Interviewer: The target is N-alpha-acetyltransferase 40 from Neoptera.

Target sequence: MGRKNPGKGKEKRQQRKEEQHRLKLAKQVVDKANELEDPLTPFHTFRTFNKNDVCAELFIKRVIVLDEDVKTWIFDLTKRNMKDRYEQCSWGWNDSKKLEEMMDDAAWYLIAKSKDDGSLLGFSHFRFDLDEGIEVLYCYELQLEPHVQRKGLGKFMMQILELIAFSNSLKKVVLTVLKNNKDSEFFKAINYQIDETSPMDDDEEYFPYQILSKINKRLLV

Starting minibinder: DRDEFFELAEEFLRYYYRYRRMRSFFGRDLRRLQELLGRMRYYFEQSPRFREEYRRIMRSGDDFDPRTLDELEELVRRLEEDYD

Folding the sequences together gives this model.
């Protein structure tokens, strides 16, 4: 065994100290975003979507203030749209674990409701969080009722999330997609790219998912 | 040795953030996290400052709920700082 290079050890300690400082600042950005009363306040024109025979009101709430019927609907819609896809890969589906994730106090919900009859049309579960040490808006779900899919509402909802993220100094909007899911084509079509931290398959491990992201151009050099 | 701990901690933190992305879906990354924590156990057990907190957290179970994993991530970072 050779001796360790003392200069290399000092360099690594300095790198760790710089990383800890960066993480502290990143955490402050996340904490500030999570203190928002209503993330849509600066973006009042995004509270209404009216295209392709879909007329919707959009609003954001923390999970803890959602009515029980809304909580039931967000879980049921996700299960209807995704359960079979999860069971077709190594992920599987577990009602209790998915519900626990969706009801976590950290969850924010962007909800689209019909202005015509008050029916719930779609939602996004998102969080302000650290993702591999980077301050992000993480989109956990984007789920639409089938009758409003492919009419521009999903793109509009993602635009809202991007505006919120970037106006609050978050570096990316990040999400996870199943590799063989046609929904990944949707995100790529609205300029999401494979994130640099997306895991790569190798001889020992297959990943049924990819991480996609859109980077805050204001924070680029 | 401290260099081994720092390498384990770096890998644990990478998998921890990946697991947080996917924690509702399955435990493949959870198994890797458990393996890394098992390898780091020596360092926590040798630290009088962190030994009891580590033991309390590890009694919480095999499948780690999100709160338990957040506690473990914080403990790993605190031991990193203590070694620096």
């Amino acid at each position: 065994m050779g001796r360790k290079n003392p200069g290399k050890g000092k360099e690594k300690r300095q790198q760790r100290k710089e990383e800890q400082h960066r993480l502290k600042l990143a955490k402050q950005v996340v904490d500030k975003a999570n203190e928002l009363e209503d993330p849509l306040t600066p973006f009042h024109t995004f509270r209404t979507f009216n295209k392709n025979d879909v007329c919707a009101e959009l609003f954001i709430k923390r999970v803890i203030v959602l009515d029980e019927d809304v909580k039931t609907w967000i879980f049921d819609l996700t299960k209807r749209n995704m359960k079979d896809r999860y069971e077709q890969c190594s992920w599987g589906w577990n009602d209790s674990k998915k519900l626990e994730e969706m009801m976590d106090d950290a969850a924010w919900y962007l909800i689209a409701k019909s202005k015509d009859d008050g029916s719930l049309l779609g939602f996004s579960h998102f969080r302000f969080d650290l993702d591999e040490g980077i301050e992000v808006l993480y989109c956990y779900e984007l789920q639409l009722e089938p009758h409003v899919q492919r009419k521009g509402l999903g793109k509009f909802m993602m635009q809202i999330l991007e505006l919120i993220a970037f106006s609050n100094s978050l570096k990316k909007v990040v999400l996870t997609v199943l590799k063989n899911n046609k929904d990944s084509e949707f995100f790529k079509a609205i300029n999401y790219q494979i994130d640099e931290t997306s895991p790569m398959d190798d001889d020992e491990e297959y990943f049924p998912y990819q991480i996609l992201s859109k980077i805050n151009k204001r924070l680029l050099v | 040795d401290r260099d081994e701990f720092f390498e384990l901690a770096e890998e644990f933190l990478r998998y921890y953030y990946r697991y947080r992305r996917m924690r509702s879906f399955f435990g493949r990354d959870l198994r890797r996290l458990q393996e890394l924590l098992g390898r780091m156990r020596y360092y926590f057990e040798q630290s009088p400052r962190f030994r009891e907190e580590y033991r309390r957290i590890m009694r919480s179970g095999d499948d780690f709920d999100p709160r338990t994993l957040d506690e473990l991530e914080e403990l790993v970072r605190r031991l990193e700082e203590d070694y620096d």

Designer: All structures and binding outcomes here are model predictions, and experiments could show something different.

Interviewer: What does R2P do to the binder?

Designer: Predicted binding is reduced. Arg2, in helix 1, has no lasting target contact, so contacts don't explain the loss. Proline may disturb the start of the helix.

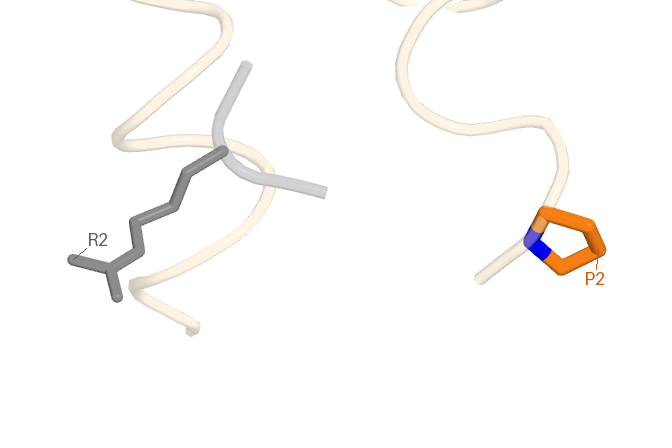
R2P, with no target residue near enough to draw; close-ups show old side chains in gray, new ones in orange and target residues in blue. Throughout, dashed lines are the polar contacts of just the one model drawn; some don't hold up in repeat predictions, and the text doesn't count them.

Interviewer: And M22A, further along that helix?

Designer: It ranks lower. Met22 lies against the target's Trp91, Thr176 and Tyr209, and with alanine the model cannot place the binder reliably. In this sequence, the lost hydrophobic surface may matter.

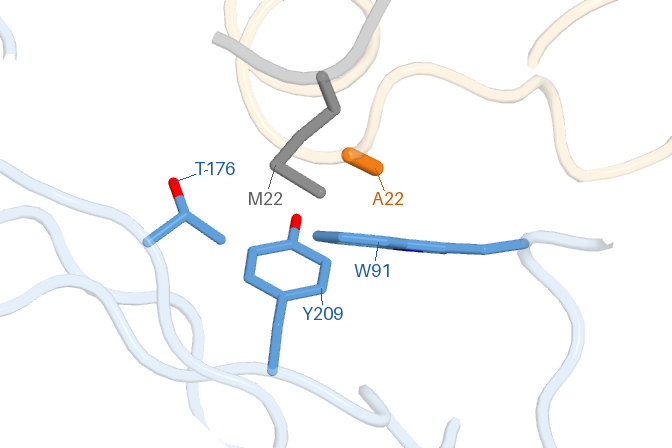
M22A with target Trp91, Thr176 and Tyr209.

Interviewer: How does F6N fare?

Designer: It is a predicted loss. Phe6, in helix 1, rests against the target's Arg16. A small, polar asparagine probably cannot replace the ring's broad surface, and the pose becomes uncertain.

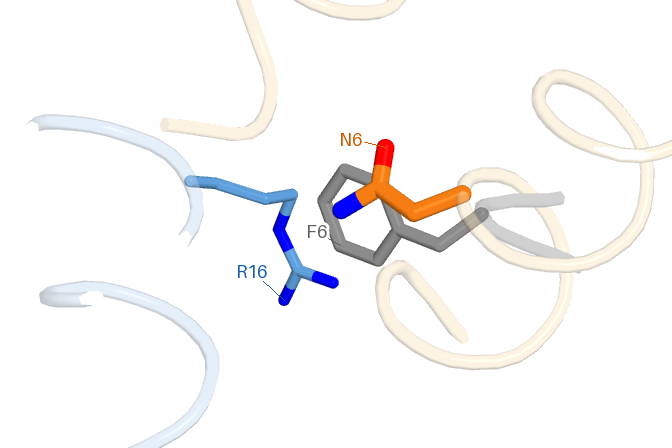
F6N with target Arg16.

Interviewer: What about R20K?

Designer: Predicted binding is improved, making this the incumbent, our best design so far. Lysine keeps this helix 1 position's salt bridge to the target's Asp129 and adds a hydrogen bond to the backbone of Leu130, which may account for the gain. Contacts shift elsewhere too: binder Arg28 pairs with target Glu205, while binder Phe25 leaves target Trp91.

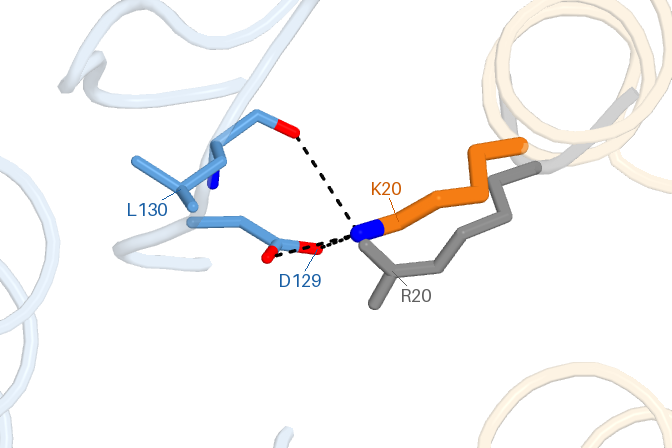
R20K with target Asp129 and Leu130.

Interviewer: Building on that, F6Y/R21F/F26H/D84S?

Designer: It ranks far lower, with no dependable pose. Arg21, in helix 1, forms salt bridges to the target's Asp131, Glu132 and Asp195, which phenylalanine cannot make. But Phe6 and Asp84 also contact target Arg16, and Phe26 touches target Ser90 and Trp91, so no single mutation can be blamed.

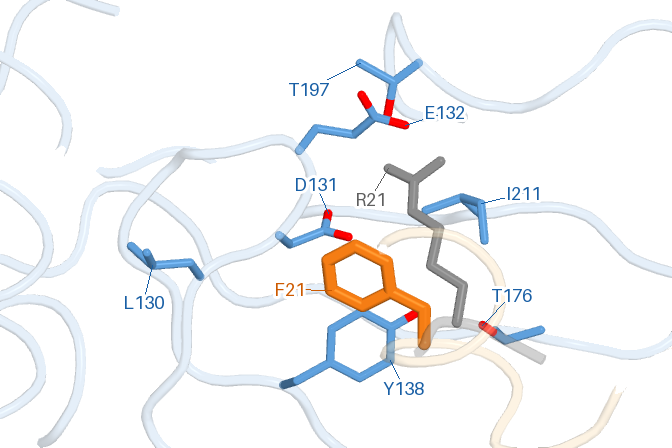
R21F with target residues including Asp131, Glu132 and Tyr138.

Interviewer: What happens with Y17K alone?

Designer: There is a large predicted loss. Tyr17, in helix 1, leans on the target's Glu132. Lysine might seem a natural partner for glutamate, yet the binder's placement becomes doubtful. I infer that the ring's shape matters more here than a complementary charge.

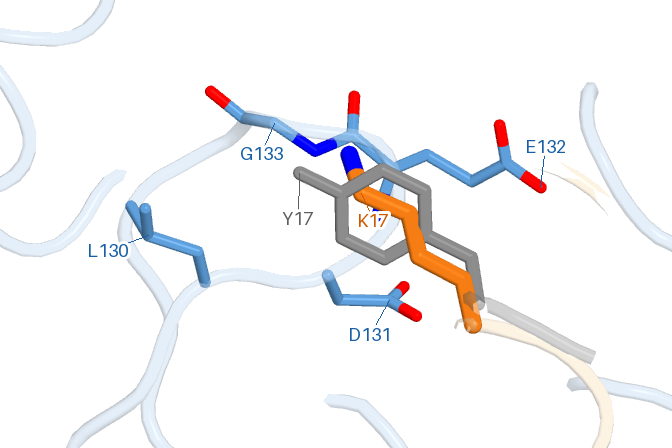
Y17K with target Leu130, Asp131, Glu132 and Gly133.

Interviewer: Take R21N/M22W/R23F/D84M.

Designer: By the model, it is much less likely to bind. It replaces Arg21 and also Arg23, a loop residue that touches the target's Glu101 and hydrogen bonds to Tyr86 and the Tyr140 backbone. Losing both charges near acidic residues could be costly, and tryptophan may crowd target Tyr209, but these effects cannot be separated.

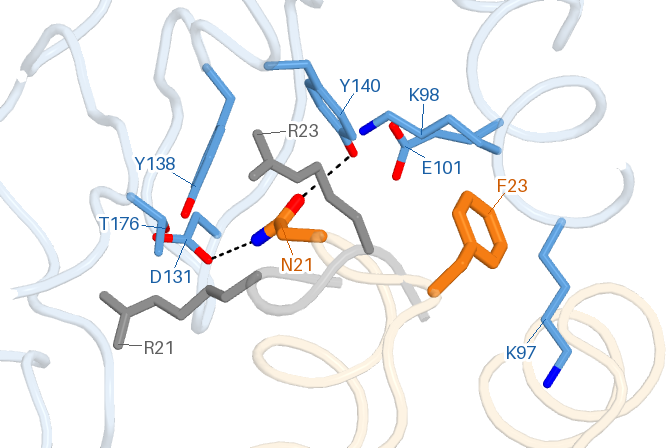
R21N and R23F with target residues including Glu101, Asp131 and Tyr140.

Interviewer: And F6Q/Y17N/M22L/F26V?

Designer: Predicted binding is reduced. The original side chains cover the target's Arg16, Glu132, Tyr209 and Trp91, respectively. Giving up three aromatic rings plausibly weakens the packing, and the model settles on no clear arrangement.

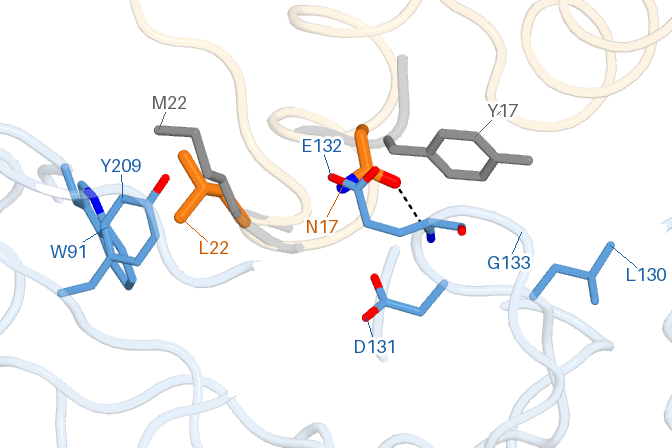
Y17N and M22L with target residues including Trp91, Glu132 and Tyr209.

Interviewer: What does R23E do by itself?

Designer: It ranks below the incumbent. Arg23 sits near the target's Lys98, a like charge, so reversal might look helpful. But glutamate would face target Glu101 and cannot donate arginine's side-chain hydrogen bonds, which may be why the pose turns unreliable.

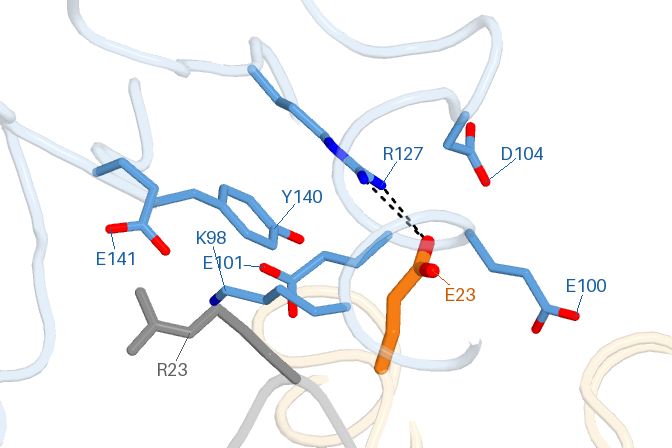
R23E with target residues including Lys98, Glu101 and Tyr140.

Interviewer: How about D3L/R21Q/D65Y/D84E?

Designer: Predicted binding is sharply reduced. Leucine cannot keep Asp3's salt bridge to the target's Lys4, and glutamine lacks Arg21's charge. Asp65 only grazes the target, and position 84 stays acidic. Arg21 is again a suspect, though it is not changed alone.

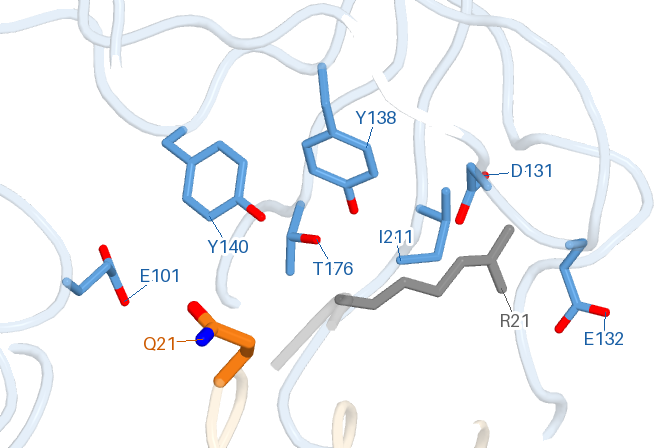
R21Q with target residues including Asp131, Glu132 and Tyr138.

Interviewer: What comes of R23G/S24G/F26H/T68D?

Designer: A large predicted loss. Ser24 and Thr68 have no persistent target contacts, but Arg23's side chain disappears and Phe26's contact with target Trp91 is altered. Adjacent glycines might also loosen the loop. With no trustworthy pose, those remain possibilities.

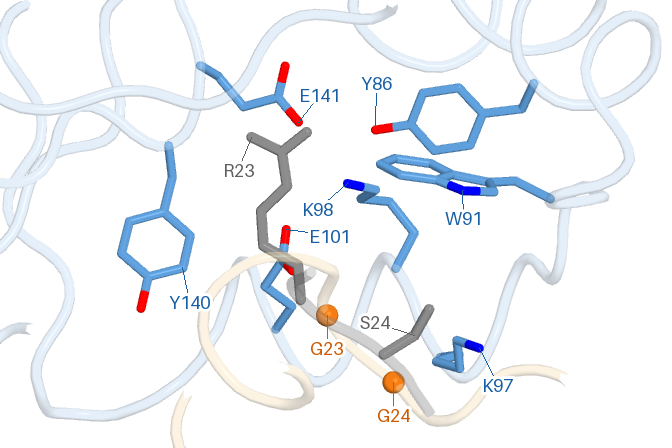
R23G and S24G with target residues including Trp91, Glu101 and Tyr140.

Interviewer: And D84L, at the binder's C-terminus?

Designer: It ranks higher and becomes the incumbent. Aspartate's salt bridge to the target's Arg16 gives way to leucine nestling against Arg16, Lys17 and Gln20. Those side chains have hydrocarbon stems, and covering them seems worth more than an exposed charge pair. Binder Glu81 also gains a salt bridge to target Lys24.

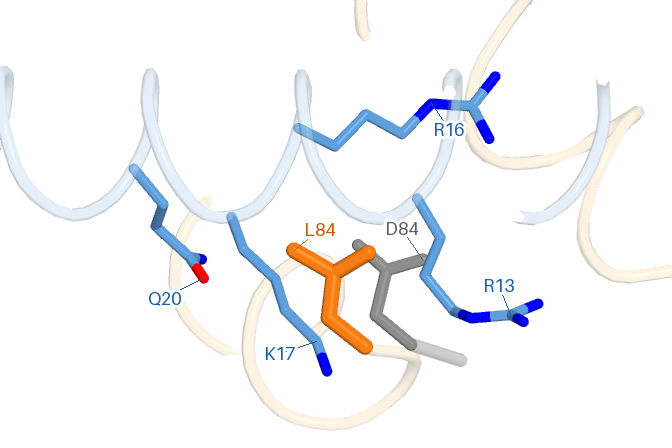
D84L with target Arg13, Arg16, Lys17 and Gln20.

Interviewer: From there, D3E/M22A/F26D/R67K?

Designer: It is a predicted gain, and all four carry forward. Glu3 pairs with the target's Lys12 and Arg16, where aspartate paired with Lys4 and Arg16. Ala22 retains only the contact with target Tyr209, Asp26 gives up target Trp91, and Lys67 loses a salt bridge to target Asp105. Meanwhile, binder Arg18 regains contact with target Phe207.

Interviewer: How does that square with M22A alone?

Designer: It ranked lower in the starting sequence, so its effect may depend on context, or the other mutations may outweigh a cost. None can be credited individually.

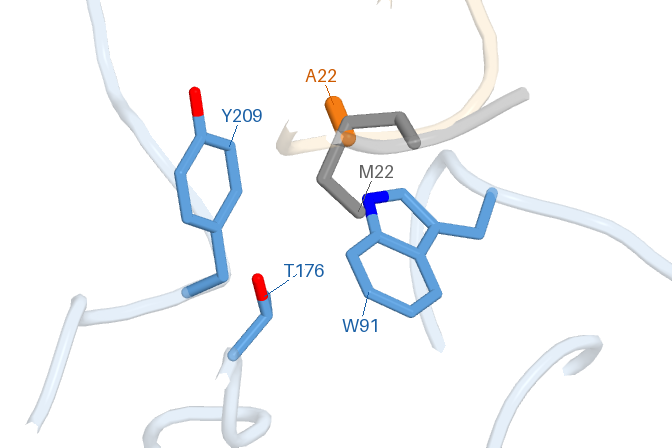
M22A with target Trp91, Thr176 and Tyr209.

Interviewer: What about A22K/R77E?

Designer: This design ranks far lower, and its position on the target is unclear. Lysine brings a charge to the spot beside target Tyr209, while glutamate shortens a helix 4 side chain that lay along target Leu23. Either could spoil a nonpolar contact.

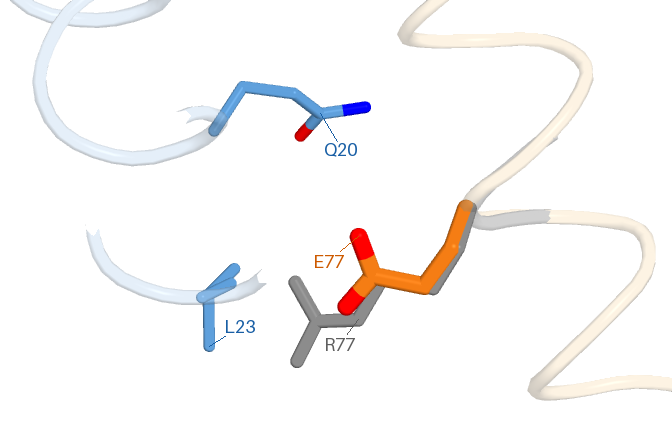
R77E with target Gln20 and Leu23.

Interviewer: And Y17M/R21Q/R77S/E81D?

Designer: The model finds it far less likely to bind. Tyr17's ring and Arg21's charge both engage the target's Asp131 and Glu132, and both are removed. Serine also offers target Leu23 less surface, while Glu81 was only brushing target Gln20. The damage may be shared.

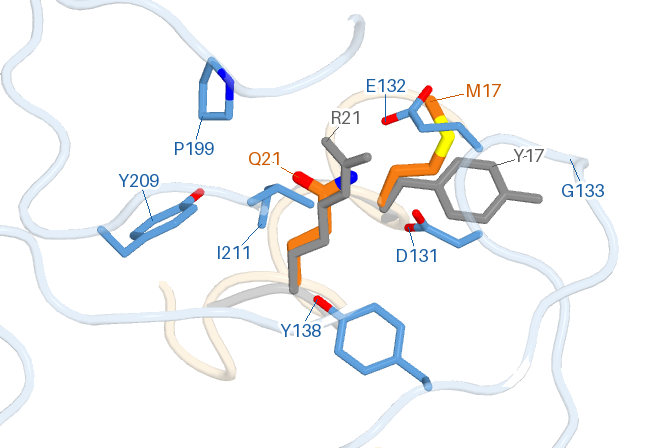
R21Q and Y17M with target residues including Asp131, Glu132 and Gly133.

Interviewer: What does S24G/F25R do?

Designer: Predicted binding is improved, and both mutations are kept. In this loop, Ser24 hardly reached the target's Trp91, and Phe25 had no stable contact. Now the Gly24 backbone hydrogen bonds to target Lys97, while Arg25 lies against target Tyr86, Trp91 and Lys97 and forms a salt bridge with Glu101. Binder Arg23 also gains a salt bridge to target Glu141. Glycine's flexibility may let the arginines settle, but the two mutations aren't separated.

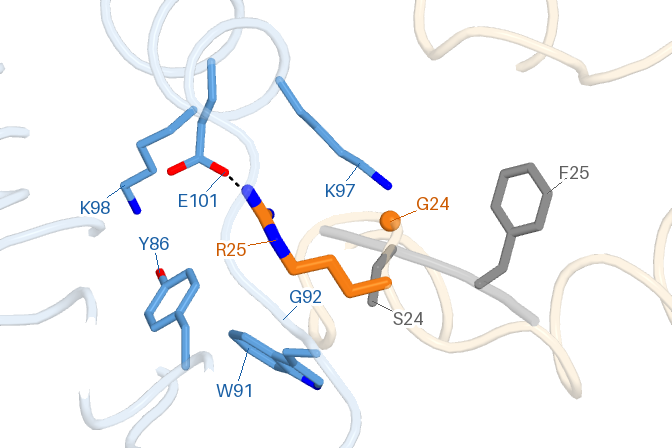
F25R and S24G with target residues including Tyr86, Trp91, Lys97 and Glu101.

Interviewer: Which design is best overall?

Designer: That one, combining D3E/R20K/M22A/S24G/F25R/F26D/R67K/D84L. It ranks far above the start, with a confidently predicted interface.

Final sequence: DREEFFELAEEFLRYYYRYKRARGRDGRDLRRLQELLGRMRYYFEQSPRFREEYRRIMRSGDDFDPKTLDELEELVRRLEEDYL

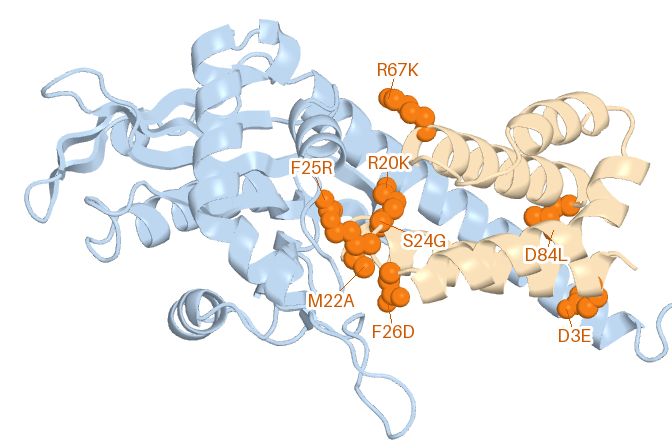
The final complex, with the target pale blue, the binder pale orange and side chains that differ from the start as orange spheres.

Interviewer: So what does this target want from a binder?

Designer: The predictions favor positive side chains facing its acidic residues: binder Lys20 at Asp129, Arg21 at Asp131 and Glu132, and Arg23 and Arg25 at Glu101, with Arg23 also reaching Glu141. Arginine's flat end and long stem also suit the target's nearby aromatic rings.

They favor aromatics at binder positions 6 and 17, against target Arg16 and Glu132. Along the target's basic helix, binder Glu3 supplies a negative charge and Leu84 a hydrophobic surface. Position 22, beside target Trp91 and Tyr209, accommodates methionine or, in the later context, alanine, and glycine fits at 24 alongside Arg25.

They disfavor proline at 2, asparagine at 6, lysine at 17 and glutamate at 23. Every design replacing Arg21 also ranks far lower, although always with other mutations present. Above all, avoid choosing by charge alone: at 17 and 84, packing appears to count for more.